Substitutions at the interface of an antibody Fv with a DUF302 domain-containing protein

The starting design is an antibody Fv that sits mainly against loops of its target, a DUF302 domain-containing protein from Chloroflexota. All structures and outcomes here come from computation, so each verdict reflects a prediction and not a measured affinity.

Target sequence: MSDSTVELRTLLHLPVESALQQVRAALHAEGFIIVADVDVQALLRQQLATQFYPYWLLGVCDGDLMYRMLEVDPRLGLYLPHTVVVHDTGEGIEVHIQDPGIVLTPAAPPELVAAVEAARARFGRVIAALGAVPT

Starting design: VH: EVQLVESGGGLVQPGGSLRLSCAASGYTFSYYLINWVRQAPGKGLEWMGWISTYDGDTIYADSVKGRFTFSLDTSKSTAYLQMNSLRAEDTAVYYCARNRPPIGKHYWGQGTLVTVSS VL: DIQMTQSPSSLSASVGDRVTITCKASQNVYSALAWYQQKPGKAPKALIYSASKLYSGVPYRFSGSGSGTDFTLTISSLQPEDFATYYCQQVFKEVYTFGQGTKVEIK

Numbering is sequential along each chain and follows no antibody scheme. Heavy Phe29, Ser30 and Tyr31 of CDR-H1 lie across target residues 13–15, 51–54 and 88–91. Heavy Leu33, Trp50 and Pro101 surround target Gln51, while heavy Pro102 meets target Phe52 and Tyr53. Salt bridges join heavy Arg100 to target Asp88 and heavy Asp57 to target Arg45. Light Phe92, Lys93 and Glu94 of CDR-L3 run alongside target residues 48–50. Each trial is compared with the parent sequence, meaning the best design up to that point.

Trial 1 makes heavy Tyr31→Leu. The tyrosine hydrogen-bonds to target Gln51, rests against Tyr53 and Pro54, and bonds to Asp88 through its backbone. Predicted affinity is essentially unchanged, and the substitution is not kept. Leucine retains the Pro54 contact and the backbone bond, and new hydrogen bonds from heavy Ser30 and Tyr54 may offset what is lost.

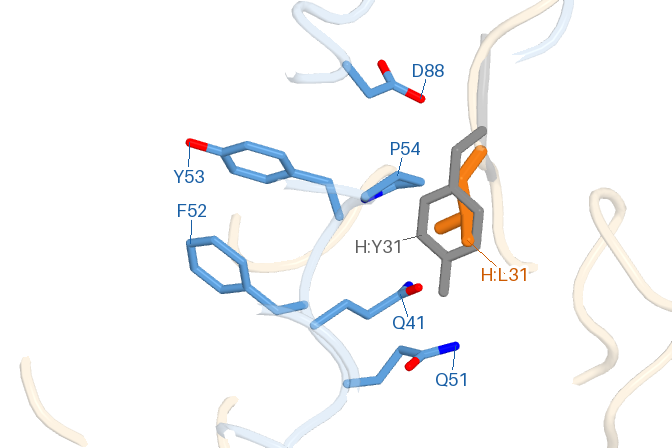
Heavy Tyr31→Leu, with the old side chain in gray, the new one in orange and target residues, including Gln51, Tyr53, Pro54 and Asp88, in blue. Throughout, dashed lines are the polar contacts of just the one model drawn; only those that persist from model to model count as bonds in the text.

Trial 2, heavy Pro101→Phe, replaces a CDR-H3 residue touching target Gln51. The variant is less likely to bind, by the model. Its placement is too uncertain to assign contacts, though the loop may depend on the compactness or rigidity of proline.

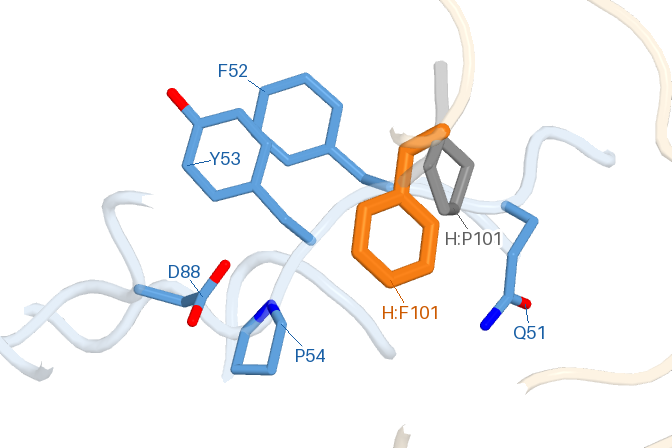
Heavy Pro101→Phe near target Gln51, Phe52 and Tyr53.

Trial 3, light Ser31→Lys, alters a CDR-L1 residue with no consistent target contact. The two designs are about equal by the score, and serine stays. Lysine also fails to engage the target, which probably explains the indifference, although heavy Tyr54 loses its contact with target Pro54.

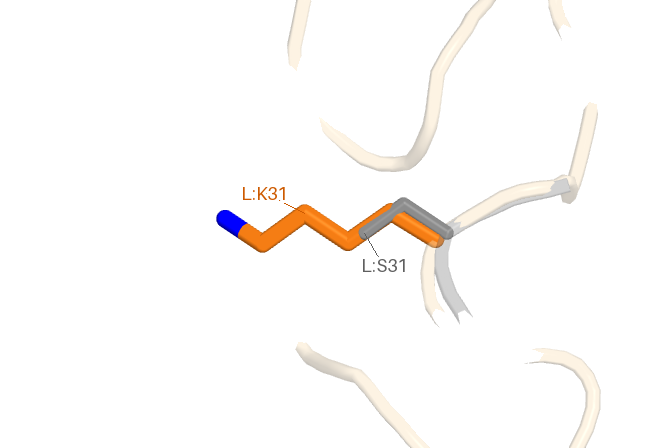
Light Ser31→Lys, with no target residue near enough to draw.

Trial 4 combines heavy Arg100→His/light Phe92→Thr. Besides its salt bridge, the arginine hydrogen-bonds to the backbone of target Asp88 and lies against Tyr53, Thr89 and Gly90. The phenylalanine covers target Leu48 and Thr50. Predicted affinity decreases sharply, and no reliable binding arrangement emerges. Histidine is shorter and mostly neutral, and threonine offers less nonpolar surface, so either could be responsible.

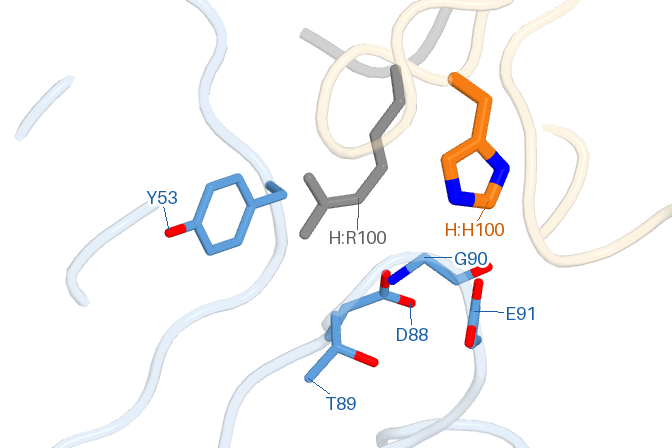
Heavy Arg100→His, overlaid on the parent pose, near target Tyr53, Asp88, Thr89 and Gly90.

Trial 5 makes heavy Leu33→Met at another contact with target Gln51. The substitution is predicted to destabilize the complex greatly. The Fv cannot be placed with confidence, so contacts offer no explanation. Branched leucine may fit this site in a way that the longer, more flexible methionine cannot.

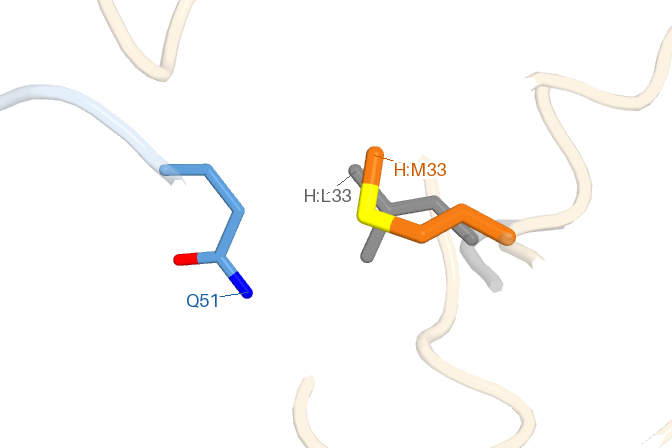
Heavy Leu33→Met beside target Gln51.

Trial 6 makes heavy Ser30→Tyr. The serine touches target Gly90 and hydrogen-bonds to the backbone of Gly90 and Glu91. Predicted affinity increases, and this variant becomes the parent sequence. Tyrosine hydrogen-bonds to target His13 and spreads over His13, Gly90, Glu91 and Gly92. Heavy Tyr32 also gains contact with target Gly90, and heavy Pro101 with target Phe52. The glycines leave the target backbone exposed, which plausibly suits a flat ring.

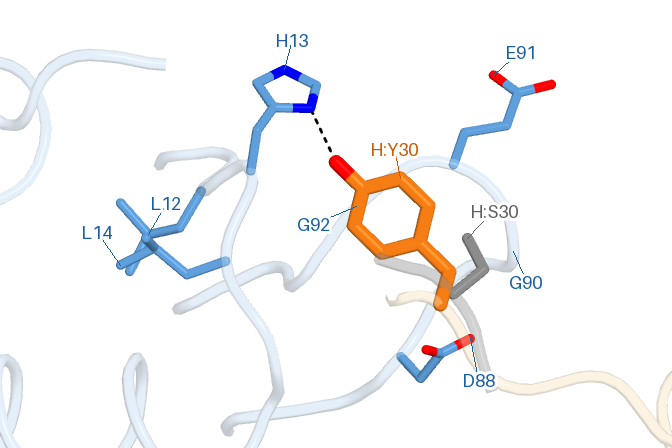
Heavy Ser30→Tyr near target His13, Gly90, Glu91 and Gly92.

Trial 7, light Phe92→Asn, changes the residue that covers target Leu48 and Thr50 and bonds to Thr50 through its backbone. The variant is far inferior by the score. Asparagine makes only a backbone-to-backbone hydrogen bond with target Gln51, and light Lys93 loses contact with target Ala49. A small polar amide probably cannot replace the ring against the target leucine.

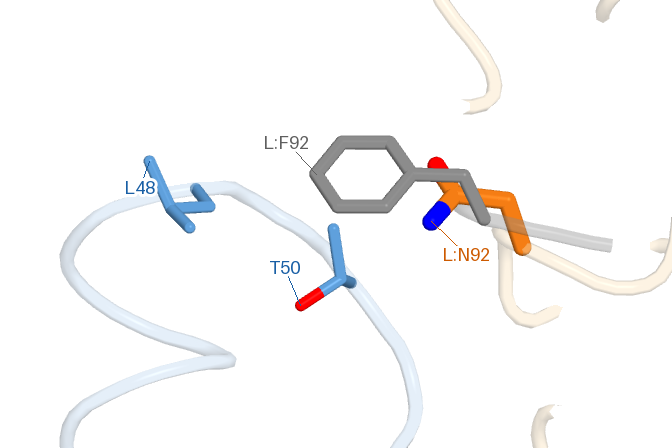
Light Phe92→Asn beside target Leu48 and Thr50.

Trial 8 combines heavy Trp50→Asn/heavy His106→Met. The tryptophan leans on target Gln51, whereas the histidine has no lasting target contact. The pair is predicted to stabilize the complex, and both substitutions join Tyr30 in the parent sequence. Asn50 hydrogen-bonds to target Gln51, which gains contact with light Glu94 and loses its bond to heavy Tyr31. Heavy Tyr30 trades its bond to target His13 for contact with Asp88 and Ile93, while heavy Tyr31 loses packing against target Asp88. Amide pairing with Gln51 is a plausible cause, since Met106 stays off the target, but neither substitution is tested alone.

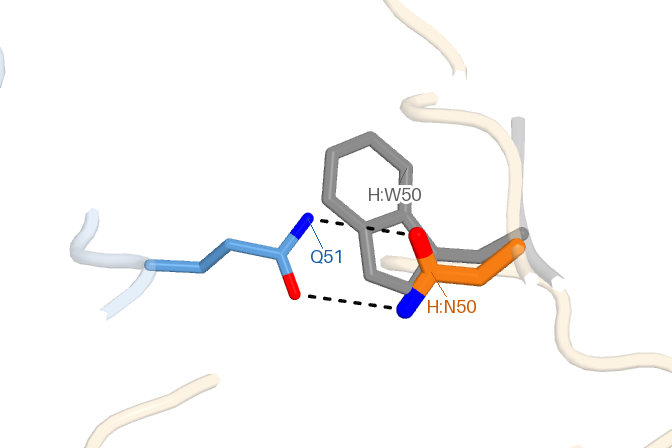
Heavy Trp50→Asn beside target Gln51.

Trial 9 makes light Ala32→Gly at a position that does not regularly touch the target. The variant is about as likely to bind, by the model, and alanine is retained. Glycine makes no persistent contact either, suggesting that the methyl group matters little to the interface.

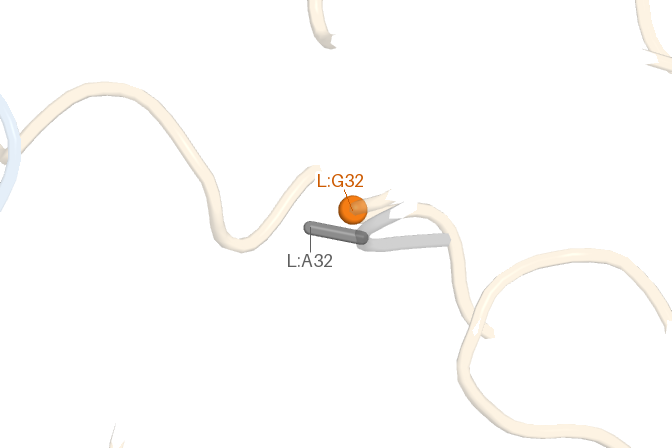
Light Ala32→Gly, with no target residue within drawing range.

Trial 10 combines heavy Tyr30→Trp/heavy Tyr54→Ile. Tyr30 lies over target Asp88 and residues 90–93, and Tyr54 meets target Val16 and Pro54. Predicted affinity holds about level, and neither substitution is adopted. Tryptophan keeps residues 90–93 and reaches target His13 and Leu14, while contact with target Asp88 passes to heavy Tyr31. Isoleucine touches only target Pro54. Another aromatic ring seems acceptable at heavy position 30, although opposing effects could be cancelling.

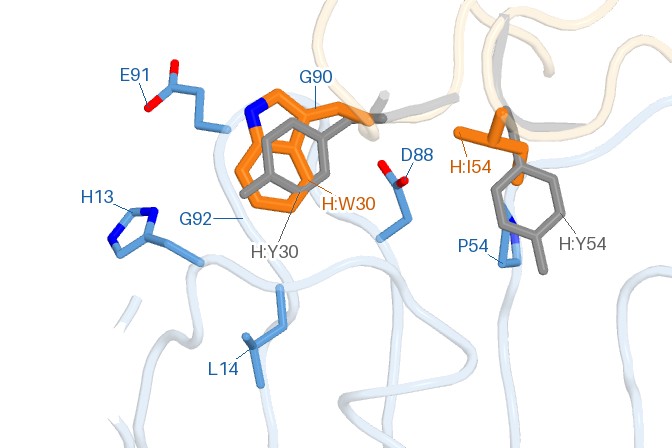
Heavy Tyr30→Trp/heavy Tyr54→Ile near target His13, Leu14, Pro54 and Gly90.

Trial 11, heavy Arg100→Tyr, replaces the salt-bridge partner of target Asp88, which also touches target Tyr53, Thr89 and Gly90. The variant is much less likely to bind, by the model. Tyrosine contacts all of these residues and hydrogen-bonds to the Asp88 side chain and the backbone of residues 88–90. Those bonds apparently cannot replace a positive charge beside the aspartate.

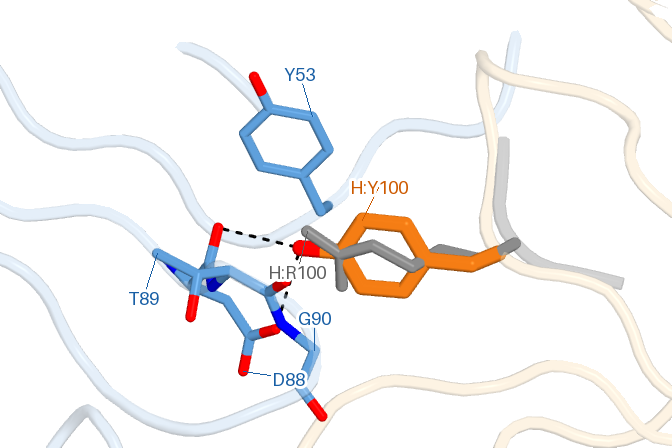
Heavy Arg100→Tyr among target Tyr53, Asp88, Thr89 and Gly90.

Trial 12, heavy Tyr30→Ser, restores the starting residue where the ring covers target Asp88 and residues 90–93. Predicted affinity decreases. Serine hydrogen-bonds to the backbone of target Gly90 and Gly92 but rests only against Gly90, and light Glu94 shifts its packing from target Gln51 to Arg45. As in trial 6, broad coverage of this loop appears to be worth more than the serine hydrogen bonds.

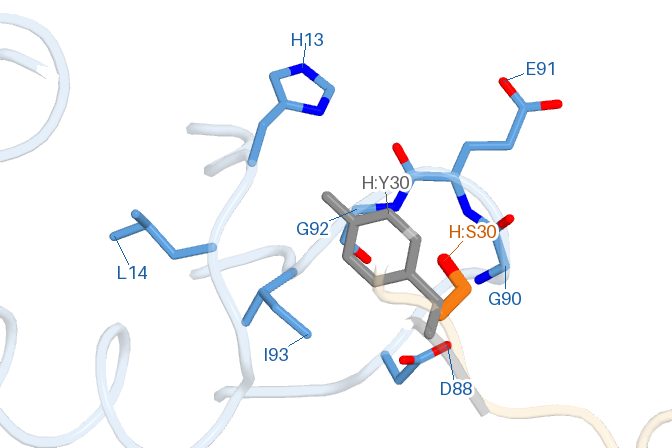
Heavy Tyr30→Ser near target Asp88, Gly90, Gly92 and Ile93.

Trial 13 combines heavy Tyr30→Asp/heavy Leu33→Tyr, changing the same ring and the leucine next to target Gln51. The pair is predicted to destabilize the complex severely. Asp30 has no stable target contact, while Tyr33 touches target Gln51 and hydrogen-bonds to Gln41 and the Phe52 backbone. Heavy Tyr31 moves onto target residues 90–92, and heavy Phe29 leaves target Leu14 and Pro15. The aspartate may be repelled by target Asp88 and Glu91, or the bulkier Tyr33 may displace CDR-H1.

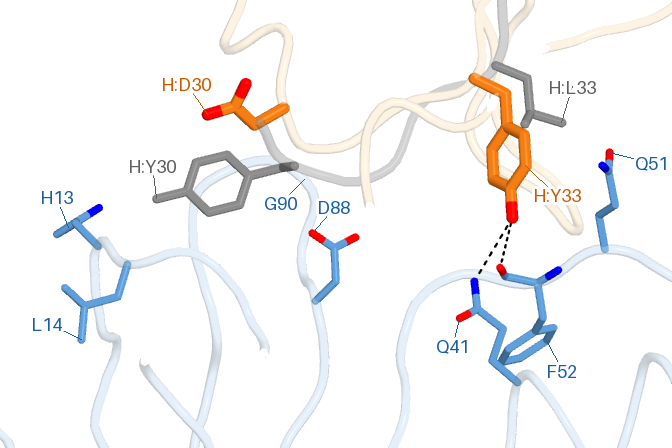
Heavy Tyr30→Asp/heavy Leu33→Tyr near target Gln41, Gln51, Phe52 and Asp88.

Trial 14 combines heavy Tyr54→Val/heavy Pro102→Arg. The tyrosine meets target Val16 and Pro54, and the proline sits against target Phe52 and Tyr53. The variant is inferior by the score. Valine only grazes target Asp88, and arginine keeps target Phe52 but loses Tyr53. Proline rings often stack well with aromatics, so that loss is a reasonable suspect, though valine cannot be excluded.

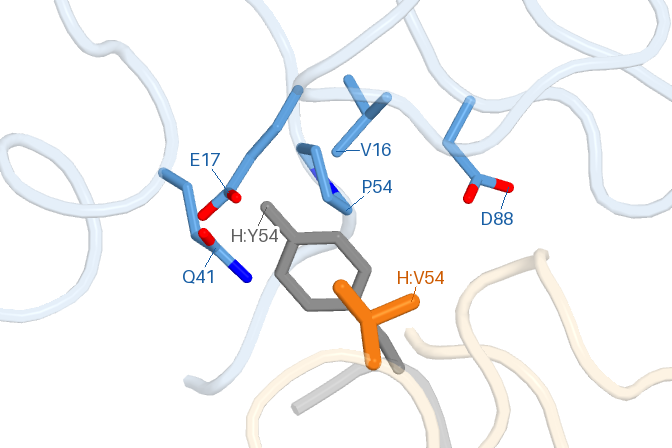
Heavy Tyr54→Val near target Val16, Pro54 and Asp88.

Trial 15 combines heavy Leu33→His/light Phe92→Met, the first at target Gln51 and the second at target Leu48 and Thr50. Predicted affinity decreases steeply. Methionine preserves the contacts of the phenylalanine, but histidine scarcely reaches Gln51. CDR-H1 contacts rearrange, with heavy Phe29 again leaving target Leu14 and Pro15. Together with trial 5, this points toward heavy position 33, without showing that light Met92 is harmless.

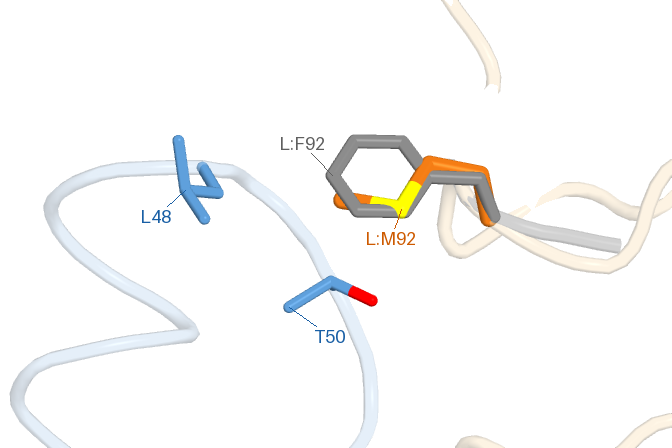
Light Phe92→Met beside target Leu48 and Thr50.

Trial 16, heavy Tyr54→Asn, replaces the ring lying against target Val16 and Pro54. The variant is more likely to bind, by the model, and becomes the parent sequence. Asparagine only brushes target Pro54, and heavy Arg100 loses contact with target Gly90. The contacts do not explain the gain.

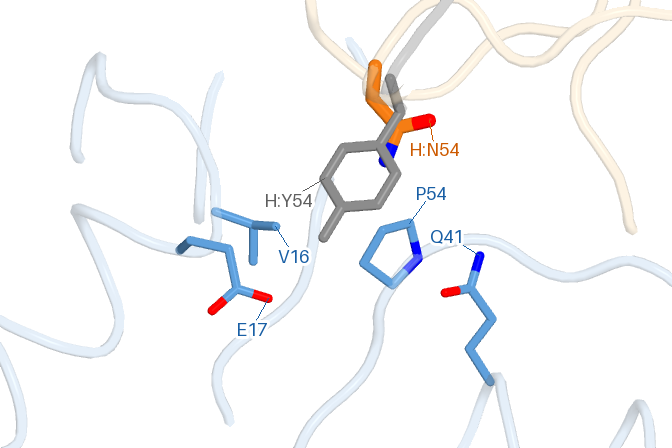
Heavy Tyr54→Asn near target Val16, Glu17, Gln41 and Pro54.

The best design overall carries heavy Ser30→Tyr/Trp50→Asn/Tyr54→Asn/His106→Met and an unchanged light chain. It is far superior to the starting design by the score, and its interface is predicted with confidence.

Final design: VH: EVQLVESGGGLVQPGGSLRLSCAASGYTFYYYLINWVRQAPGKGLEWMGNISTNDGDTIYADSVKGRFTFSLDTSKSTAYLQMNSLRAEDTAVYYCARNRPPIGKMYWGQGTLVTVSS VL: DIQMTQSPSSLSASVGDRVTITCKASQNVYSALAWYQQKPGKAPKALIYSASKLYSGVPYRFSGSGSGTDFTLTISSLQPEDFATYYCQQVFKEVYTFGQGTKVEIK

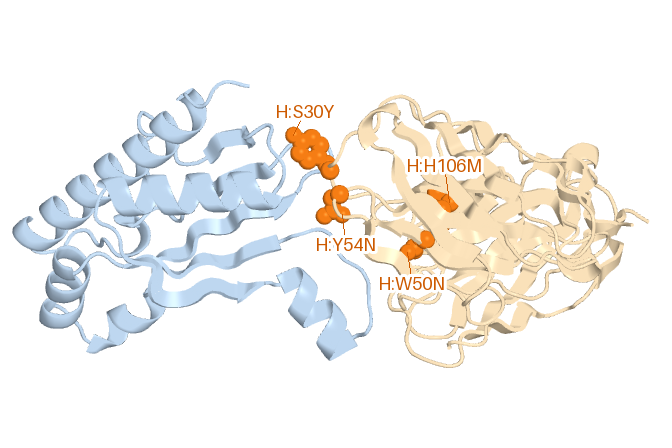
The final complex, with the target in pale blue, the Fv in pale orange and the side chains that differ from the start as orange spheres.

Against this target, the predictions favor a binder that holds both the loop at residues 88–92 and the stretch at residues 48–54. The loop calls for an aromatic ring at heavy position 30, with tyrosine best supported, and a positively charged arginine at heavy position 100 opposite target Asp88. Around target Gln51, the preferred set is heavy Leu33, Pro101 and Asn50, the last tested only together with heavy Met106. Light Phe92 supplies nonpolar cover for target Leu48 and Thr50, and heavy Pro102 is probably worth keeping against target Phe52 and Tyr53. Heavy Asp57 and light Glu94 form modelled salt bridges with target Arg45, but neither is varied. At heavy position 54, asparagine is favored over tyrosine despite making less contact.

The predictions argue against removing the charge at heavy position 100, replacing heavy Leu33 even conservatively, putting phenylalanine at heavy position 101, or placing small polar residues at heavy position 30 or light position 92. The substitutions tried in CDR-L1, away from the target, make little predicted difference.